Designing an antibody against primosomal replication protein N

Let us start with an arginine on a helix of our target, primosomal replication protein N from Ferrimonas. Our starting antibody Fv meets it with a salt bridge, a backbone hydrogen bond and an aromatic ring. Every structure and binding outcome here is computed, with no measured affinity behind it.

The target sequence: MSSVNRLVLTGTVPRAPKTLTGINGVPHSYFLLEHRSMQMEAGHKRPVYCKIQVVLSGHDTQPLLRYLELGCNITVAGFVGWQQGRDGQSKLVLHADTIEPIC

The starting Fv: VH: EVQLVQSGAEVKKPGASVKVSCKASGYTFTLLPIHWVRQAPGQGLEWIGGIDPYIGFTKYRQKFQGRVTMTADTSTSTVYMELSSLRSEDTAVYYCARPIYDEKNKTIIYDFDVWGQGTLVTVSS VL: DVQVTQSPSSLSASVGDRVTITCRSSQSLTDFYGAKFLSWYLHKPGKAPQLLIYEGSNRASGVPDRFSGSGSGTDFTLTISSLQPEDFATYYCMQNWEYPYTFGQGTKVEIK

The predicted pose of the binder on its target:
């Protein structure tokens, strides 16, 4: 049995993605996914807000960038990992393989 | 060469509507969104909203929500911005604009490098 | 909404002068990877705006190298190293950190 690492999250994209090209020519496009919902926890309904950094890596993911325009609602799926940023801070990153628009 | 060509000046009375066109040429029309920016006399630039002509997504600045409608006609490579319930404050030059297309990465950089020539809309009582 | 404020509102200068215009944002425009969500435009009466600098410091195609952009976080600067006759115009910064996109109030550069 392989270990499971799968996150599915719906949200909006507050700002346009940016793309960095690695030494080997592989594109990595990144954007922030902003999520708001009402969830049940311990029998109580509560508002939930979070943001997660999303990365689309490889040429196969580039067509998905079309769905990130104009603040559209999207559902993103992929695996999560920890990444240290240039400012020395770390955050959880969603490495996406699936984007579905809800508009 | 990439161009955005807009329709001509309009004079309207308060309460009327205006529909400004922006015809694109020199690139694949459905590849990039078109945004609209206006400048009232003596004022700075104001972003109105944008449209993706392929998937039909629109986004409007809140103050225009309910009064502005953006549409696209792919057969003529033309986007339209319609503003209703006009007021004297809506007197302005209206520009359409296109973001940078990054050929290397096949991505969009949302900084406006191509602009239409502008359309003066005058709203007078 | 993110607000951007330019300084100064206007200035008078002579051909050959070095000109500096600042743009200050109500919140940081630099993301986790260091990307900058600020651009600079030149606007003359009767003409469409012209993109000068994108993503904080990148010169747009066809823009002379006397124009440069710098800054990060909340503070950004447009510099014109040696003002030319065609540079007398109004300059705007714009943020695209979040919708709605917003412009600074403009800086008018006039002949002294």
């Amino acid at each position: 049995m392989s270990s499971v690492n799968r996150l599915v999250l719906t949200g909006t994209v507050p700002r346009a993605p940016k793309t960095l090209t690695g030494i080997n020519g592989v594109p990595h496009s990144y954007f922030l996914l902003e999520h708001r919902s009402m969830q049940m926890e311990a029998g109580h309904k509560r508002p939930v807000y979070c943001k997660i950094q999303v990365v689309l890596s490889g040429h196969d993911t580039q067509p998905l960038l079309r769905y990130l325009e104009l603040g559209c609602n999207i559902t993103v799926a992929g695996f999560v990992g920890w990444q240290q940023g240039r400012d020395g801070q770390s955050k959880l990153v969603l490495h996406a393989d699936t984007i579905e628009p809800i508009c | 060469e990439v161009q955005l060509v807009q329709s001509g000046a309009e004079v309207k009375k308060p309460g009327a509507s205006v529909k400004v066109s922006c015809k694109a040429s020199g690139y694949t029309f459905t590849l990039l969104p078109i945004h609209w920016v206006r400048q009232a006399p003596g004022q700075g630039l104001e972003w109105i909203g944008g449209i993706d002509p392929y998937i039909g997504f629109t986004k409007y600045r809140q103050k225009f929500q309910g009064r502005v409608t953006m549409t696209a006609d792919t057969s003529t490579s033309t986007v339209y911005m319609e503003l209703s319930s006009l007021r004297s404050e809506d007197t302005a030059v209206y520009y359409c604009a296109r973001p940078i297309y990054d050929e290397k990465n096949k991505t969009i950089i949302y900084d406006f490098d191509v602009w239409g020539q502008g359309t003066l809309v005058t709203v007078s009582s | 909404d993110v607000q951007v404020t330019q300084s100064p509102s206007s200035l008078s200068a002579s051909v050959g002068d070095r000109v500096t215009i600042t743009c200050r944002s109500s919140q940081s425009l630099t993301d986790f990877y260091g990307a900058k969500f600020l651009s600079w435009y030149l606007h003359k009466p009767g003409k469409a705006p012209q993109l000068l600098i994108y993503e904080g410091s990148n010169r747009a195609s066809g823009v002379p190298d006397r124009f440069s952009g710098s800054g990060s976080g909340t503070d950004f600067t447009l510099t014109i190293s040696s003002l030319q006759p065609e540079d007398f115009a109004t300059y705007y910064c714009m943020q695209n950190w979040e919708y709605p996109y917003t412009f600074g109030q403009g800086t008018k550069v006039e002949i002294k």

Numbering runs sequentially along each chain. Binder residues are labelled heavy-chain or light-chain, and unlabelled residues are the target's. Our arginine is R66, which the heavy chain covers along with E69 and L70. The light chain meets R15, K18 and the strands carrying Y30 and Q53. Each mutant is made from, and compared with, the best design so far, which we call the template.

1. We begin with heavy-chain N105D, heavy-chain T107N and light-chain W97D. Here the changes keep predicted binding about steady. The heavy-chain pair gives up a hydrogen bond to T21 and most of its packing on T19 and L65. The light-chain aspartate trades packing and a backbone hydrogen bond with R15 for a salt bridge. Gains and losses may cancel, and we keep the template.

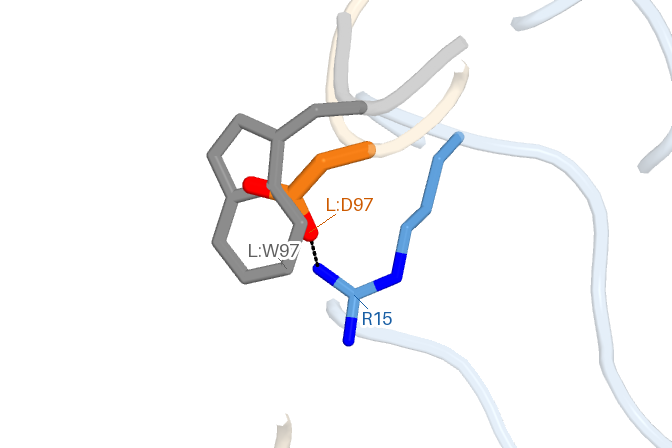
Light-chain W97D beside target R15, with the old side chain gray, the new one orange and the target blue. These views use one predicted model apiece and draw its polar contacts as dashes; the discussion ignores those that don't recur across predictions.

2. The effect of heavy-chain T58A on computed binding is roughly neutral. Threonine only grazes L70, and alanine makes no lasting contact, so there seems to be little to lose. The template stays.

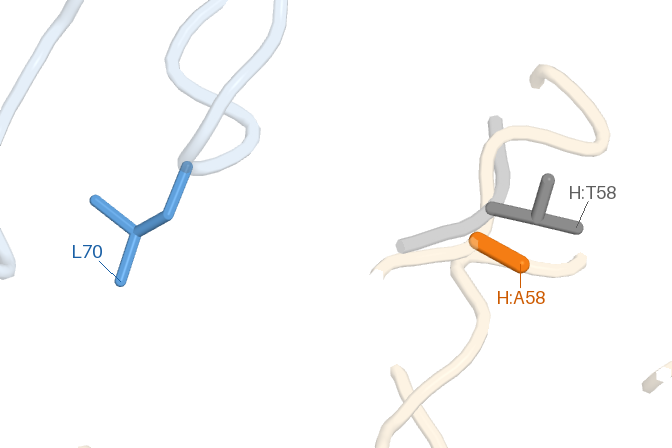
Heavy-chain T58A beside target L70.

3. Following heavy-chain I55V, we expect the binder to hold the target about as tightly as the template does. Isoleucine brushes R66, while valine, a carbon smaller, brushes Y67. One marginal contact replaces another, and we leave the change behind.

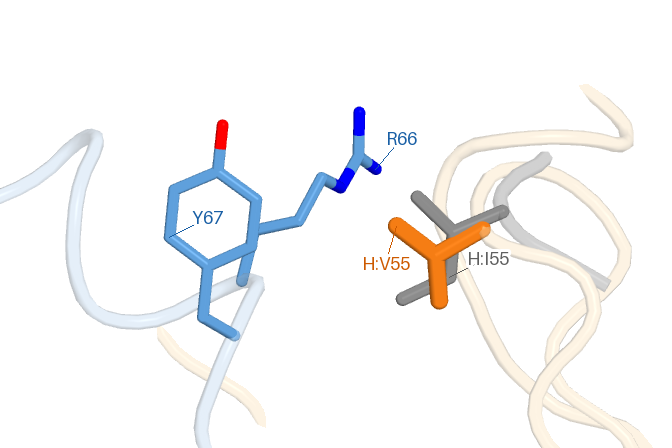
Heavy-chain I55V with target R66 and Y67.

4. Following heavy-chain I108Y, the modelled complex is about equally stable. Isoleucine skims P17 and E69, and tyrosine extends that reach to L65 and R66 without settling against any of them. Mere proximity apparently adds little, and the template stands.

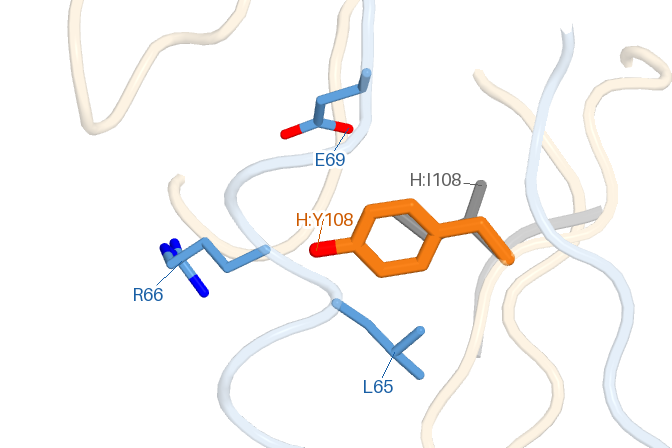
Heavy-chain I108Y with target L65, R66 and E69.

5. Here heavy-chain D52Y leaves predicted binding about level. Aspartate forms the salt bridge with R66, but also sits near the negative charge of E69. Tyrosine removes both attraction and repulsion, which may offset each other, and only grazes L70. Hydrogen bonds elsewhere to R66 and L70 also go. We keep the template.

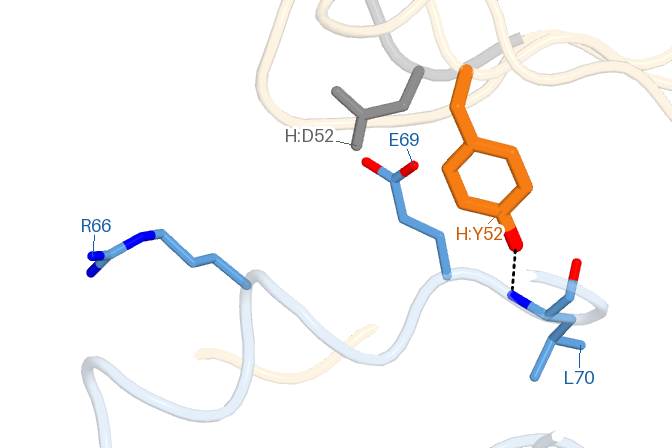
Heavy-chain D52Y with target R66, E69 and L70.

6. The predicted effect of light-chain F37M on binding is close to neutral. Phenylalanine lies against R15 and K18, whose long side chains offer hydrocarbon surface beneath their charged tips. Methionine keeps only the K18 contact, but another sizeable nonpolar residue seems adequate. The template is unchanged.

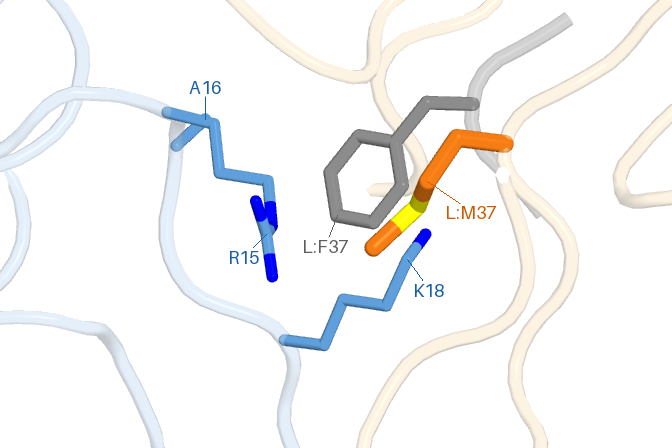
Light-chain F37M with target R15, A16 and K18.

7. Following heavy-chain Y54I, heavy-chain I55V and light-chain F37S, the binder is predicted to bind less tightly. Both new heavy-chain residues rest on R66. Serine replaces the ring's packing on R15 and K18 with a hydrogen bond to K18, and light-chain Y33 loses Q83. The valine is neutral alone, so suspicion falls on the other changes, which we cannot separate. We discard the set.

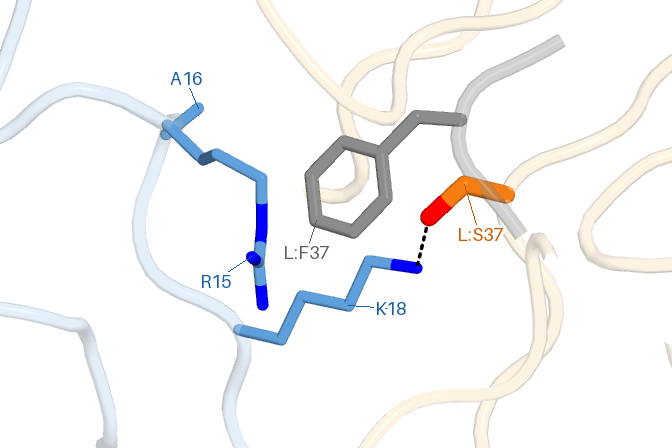
Light-chain F37S with target R15, A16 and K18.

8. With heavy-chain F57V, the computed complex is about as stable as before. Phenylalanine lies on C72 and C103, whereas valine settles on L70, and heavy-chain I55 picks up Y67. The new nonpolar contacts may compensate for the old. We stay with the template.

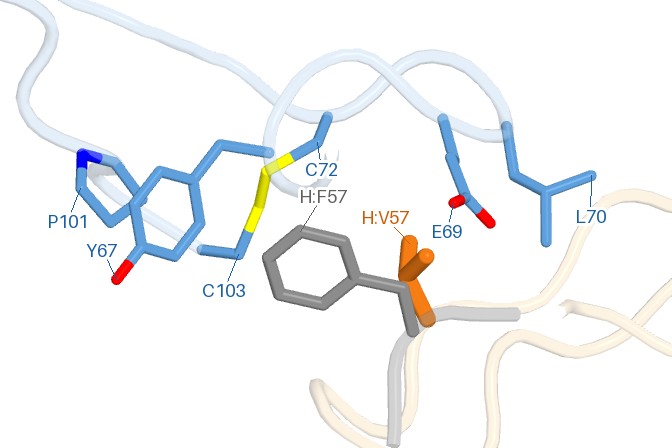
Heavy-chain F57V with target Y67, L70, C72 and C103.

9. Here light-chain A35F raises predicted binding. Alanine reaches only K18, while phenylalanine also spreads across L20 and Y30. Covering this aliphatic and aromatic surface probably outweighs the hydrogen bond and packing that light-chain D31 loses with Y30. This mutant becomes the template.

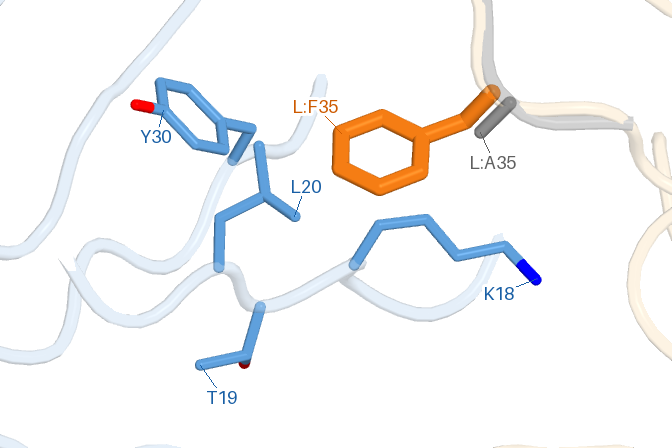
Light-chain A35F with target K18, T19, L20 and Y30.

10. The effect of light-chain F37Y on modelled binding is negative. Tyrosine keeps the packing on R15 and K18 and adds a hydrogen bond to the backbone of A16, while heavy-chain Y110 loses P17. The contacts do not clearly explain the decline; perhaps stripping water from the hydroxyl costs more than the bond returns. We keep phenylalanine.

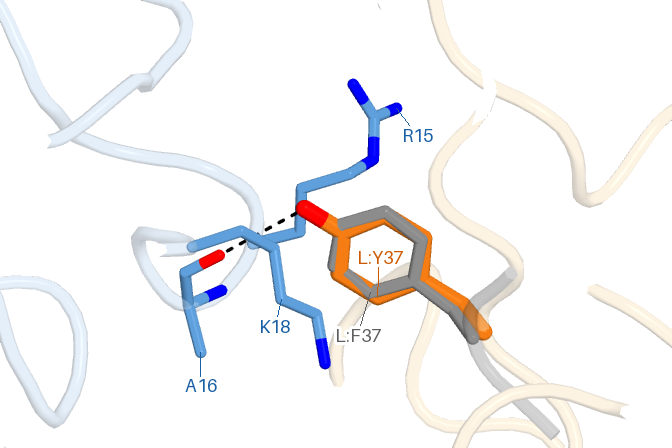
Light-chain F37Y with target R15, A16 and K18.

11. Following light-chain Y99F, the binder is expected to grip the target more tightly. The ring still rests on L70, but the hydrogen bond to that residue's backbone is gone. Contacts alone do not explain the gain, though this spot may prefer a ring with no polar group to bury. We carry the change forward.

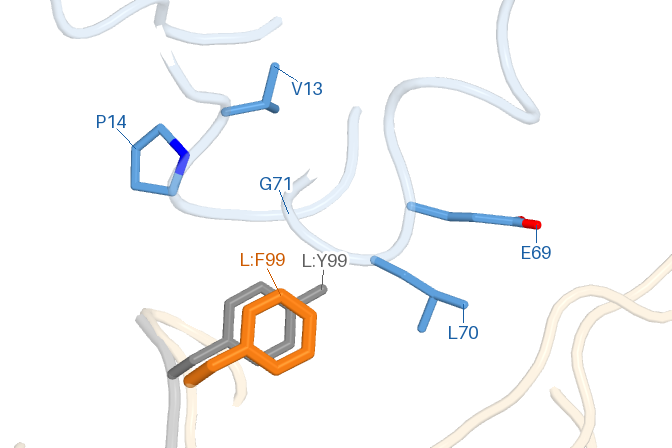
Light-chain Y99F with target V13, P14, E69, L70 and G71.

12. Following heavy-chain Y54K, light-chain Y33W and light-chain W97Y, the complex is predicted to be more stable. Where the template's light-chain Y33 rests only on Y30, tryptophan also covers Q53, V55 and V93 and hydrogen bonds to Q53. Its broad ring and NH donor seem well suited to this largely nonpolar patch. Light-chain Y97 keeps the earlier contacts with R15 and adds a hydrogen bond, while light-chain F99 gains packing on P14 and G71 and a backbone hydrogen bond with P14. Heavy-chain K54 still lies against R66, but brings a like charge close. No single change can claim the credit, and all three enter the template.

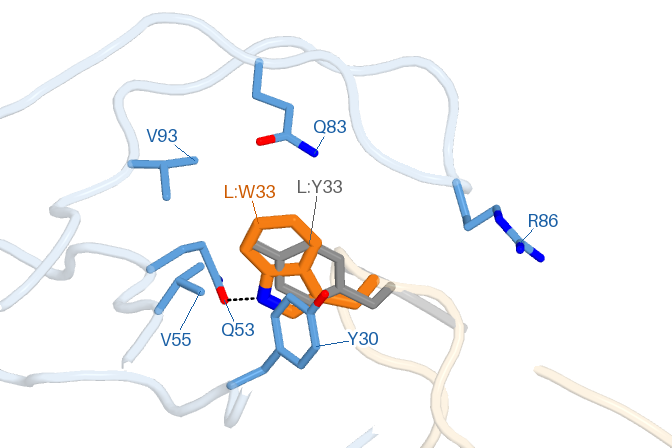
Light-chain Y33W with target Y30, Q53, V55 and V93.

13. Here light-chain F99M lowers computed binding. Methionine touches E69 and L70, but loses the packing on P14 and G71 and the backbone hydrogen bond with P14. Taken with the tyrosine result, this suggests that the position wants a flat, nonpolar ring. The template keeps phenylalanine.

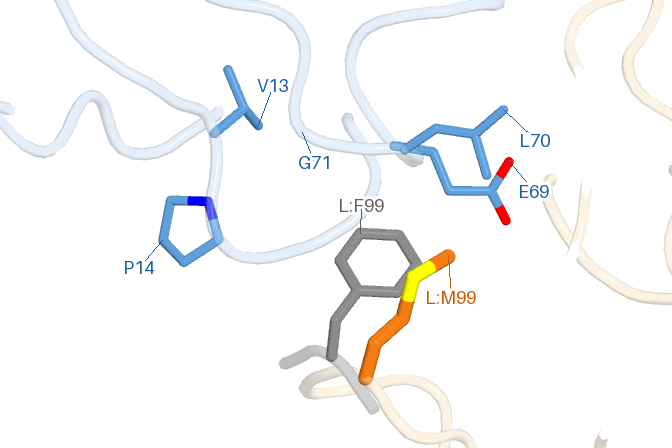
Light-chain F99M with target V13, P14, E69, L70 and G71.

14. The predicted effect of light-chain F32L on binding is negative. Phenylalanine lies across Q53, Q84, G85 and K91, and its backbone hydrogen bonds to that of R86. Leucine retains only Q53 and K91, and neighbouring light-chain W33 loses V55 while gaining G85 and K91. The broader ring probably helps seat this whole loop, and we retain it.

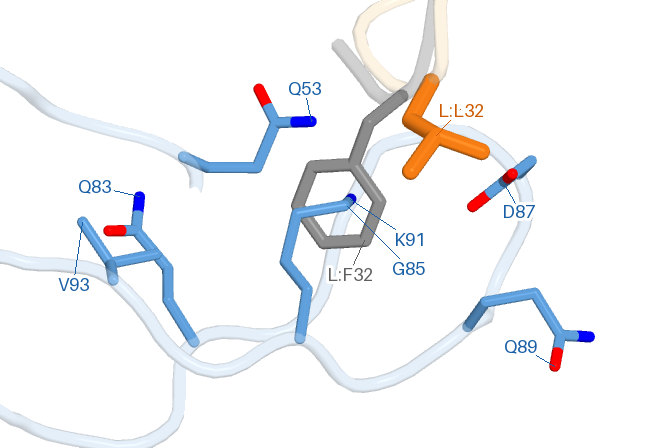
Light-chain F32L with target Q53, G85, K91 and V93.

15. Following heavy-chain F57Y, light-chain F32Q and light-chain F37E, the binder is predicted to bind far less tightly. Tyrosine keeps the same packing partners. Glutamine touches L32 and Q53 but abandons Q84, G85, R86 and K91, while glutamate exchanges packing on R15 and K18 for a salt bridge with K18. Light-chain W33 also loses V55 and its hydrogen bond to Q53. Removing both light-chain rings is a plausible cause, though we cannot divide the blame. The template stands.

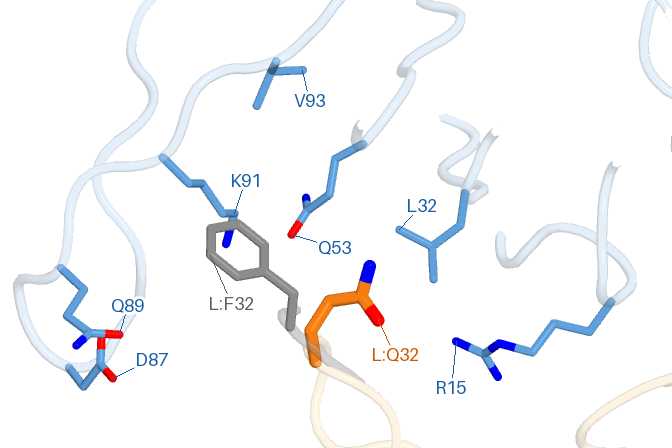
Light-chain F32Q with target L32, Q53, K91 and V93.

16. Following heavy-chain K59V, light-chain W33T and light-chain Y97T, the modelled complex is far less stable. In the template, these positions cover L70, the patch around Y30, and R15, respectively. The mutant cannot be placed reliably on the target, so its contacts are unknown. Shrinking all three side chains may remove too much contact surface. We adopt none of them.

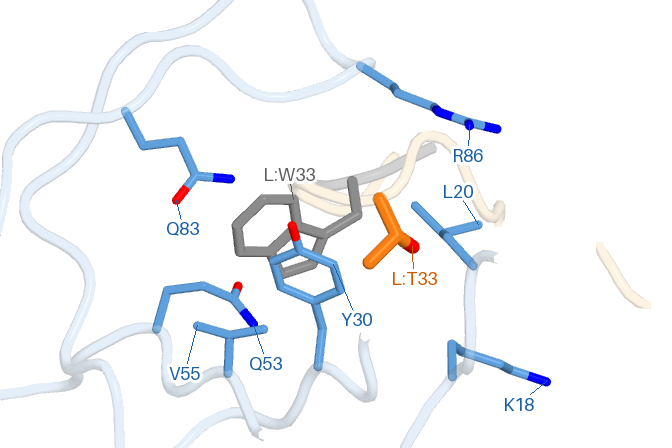
Light-chain W33T with target Y30, Q53, V55 and Q83.

17. Here heavy-chain F57Y, on its own, lowers predicted binding. The template's phenylalanine touches Y67, C72, P101 and C103. Tyrosine keeps the cysteines but exchanges Y67 and P101 for L70 and G71. Elsewhere, hydrogen bonds to E69 appear, and heavy-chain T30 loses its bond to R66. Since valine is tolerated in an earlier template, the trouble may be the added hydroxyl. We keep phenylalanine.

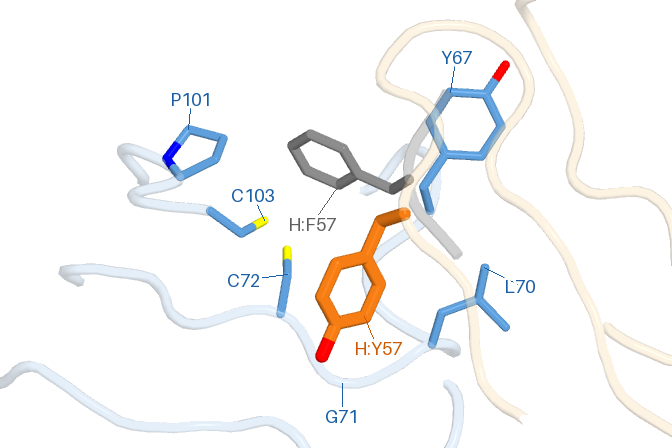
Heavy-chain F57Y with target Y67, L70, G71, C72, P101 and C103.

Our best design is therefore mutant 12, which is predicted to bind far better than the starting Fv. It carries heavy-chain Y54K together with light-chain Y33W, A35F, W97Y and Y99F.

Its sequence: VH: EVQLVQSGAEVKKPGASVKVSCKASGYTFTLLPIHWVRQAPGQGLEWIGGIDPKIGFTKYRQKFQGRVTMTADTSTSTVYMELSSLRSEDTAVYYCARPIYDEKNKTIIYDFDVWGQGTLVTVSS VL: DVQVTQSPSSLSASVGDRVTITCRSSQSLTDFWGFKFLSWYLHKPGKAPQLLIYEGSNRASGVPDRFSGSGSGTDFTLTISSLQPEDFATYYCMQNYEFPYTFGQGTKVEIK

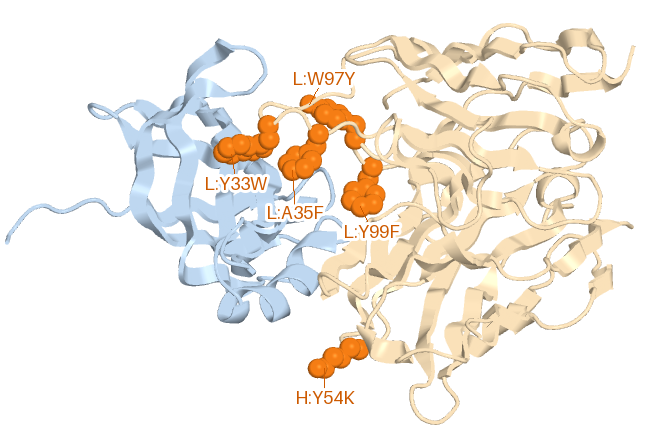
The whole final complex, with the target pale blue, the binder pale orange and the side chains that differ from the start as orange spheres.

So what does this target want? The predictions favor aromatic packing from the light chain. The clearest evidence supports phenylalanine at light-chain 35 against K18, L20 and Y30, at light-chain 99 against P14, L70 and G71, and at light-chain 32 against Q53, Q84, G85 and K91. Light-chain 37 suits a sizeable nonpolar residue, either phenylalanine or methionine. Light-chain W33 on the Y30 patch and light-chain Y97 on R15 are favored too, though only as a set with heavy-chain K54.

The heavy chain covers the stretch from R66 to L70 and appears more tolerant, with individual changes at heavy-chain 52, 55, 58 and 108 making little predicted difference. Heavy-chain 57 accepts phenylalanine or valine.

The predictions argue against tyrosine at heavy-chain 57, light-chain 37 and light-chain 99, and against leucine at light-chain 32 or methionine at light-chain 99. They also disfavor the combinations that replace several contacting rings with smaller polar or charged residues. On this surface, they reward well-fitted nonpolar packing more reliably than an extra hydrogen bond or salt bridge.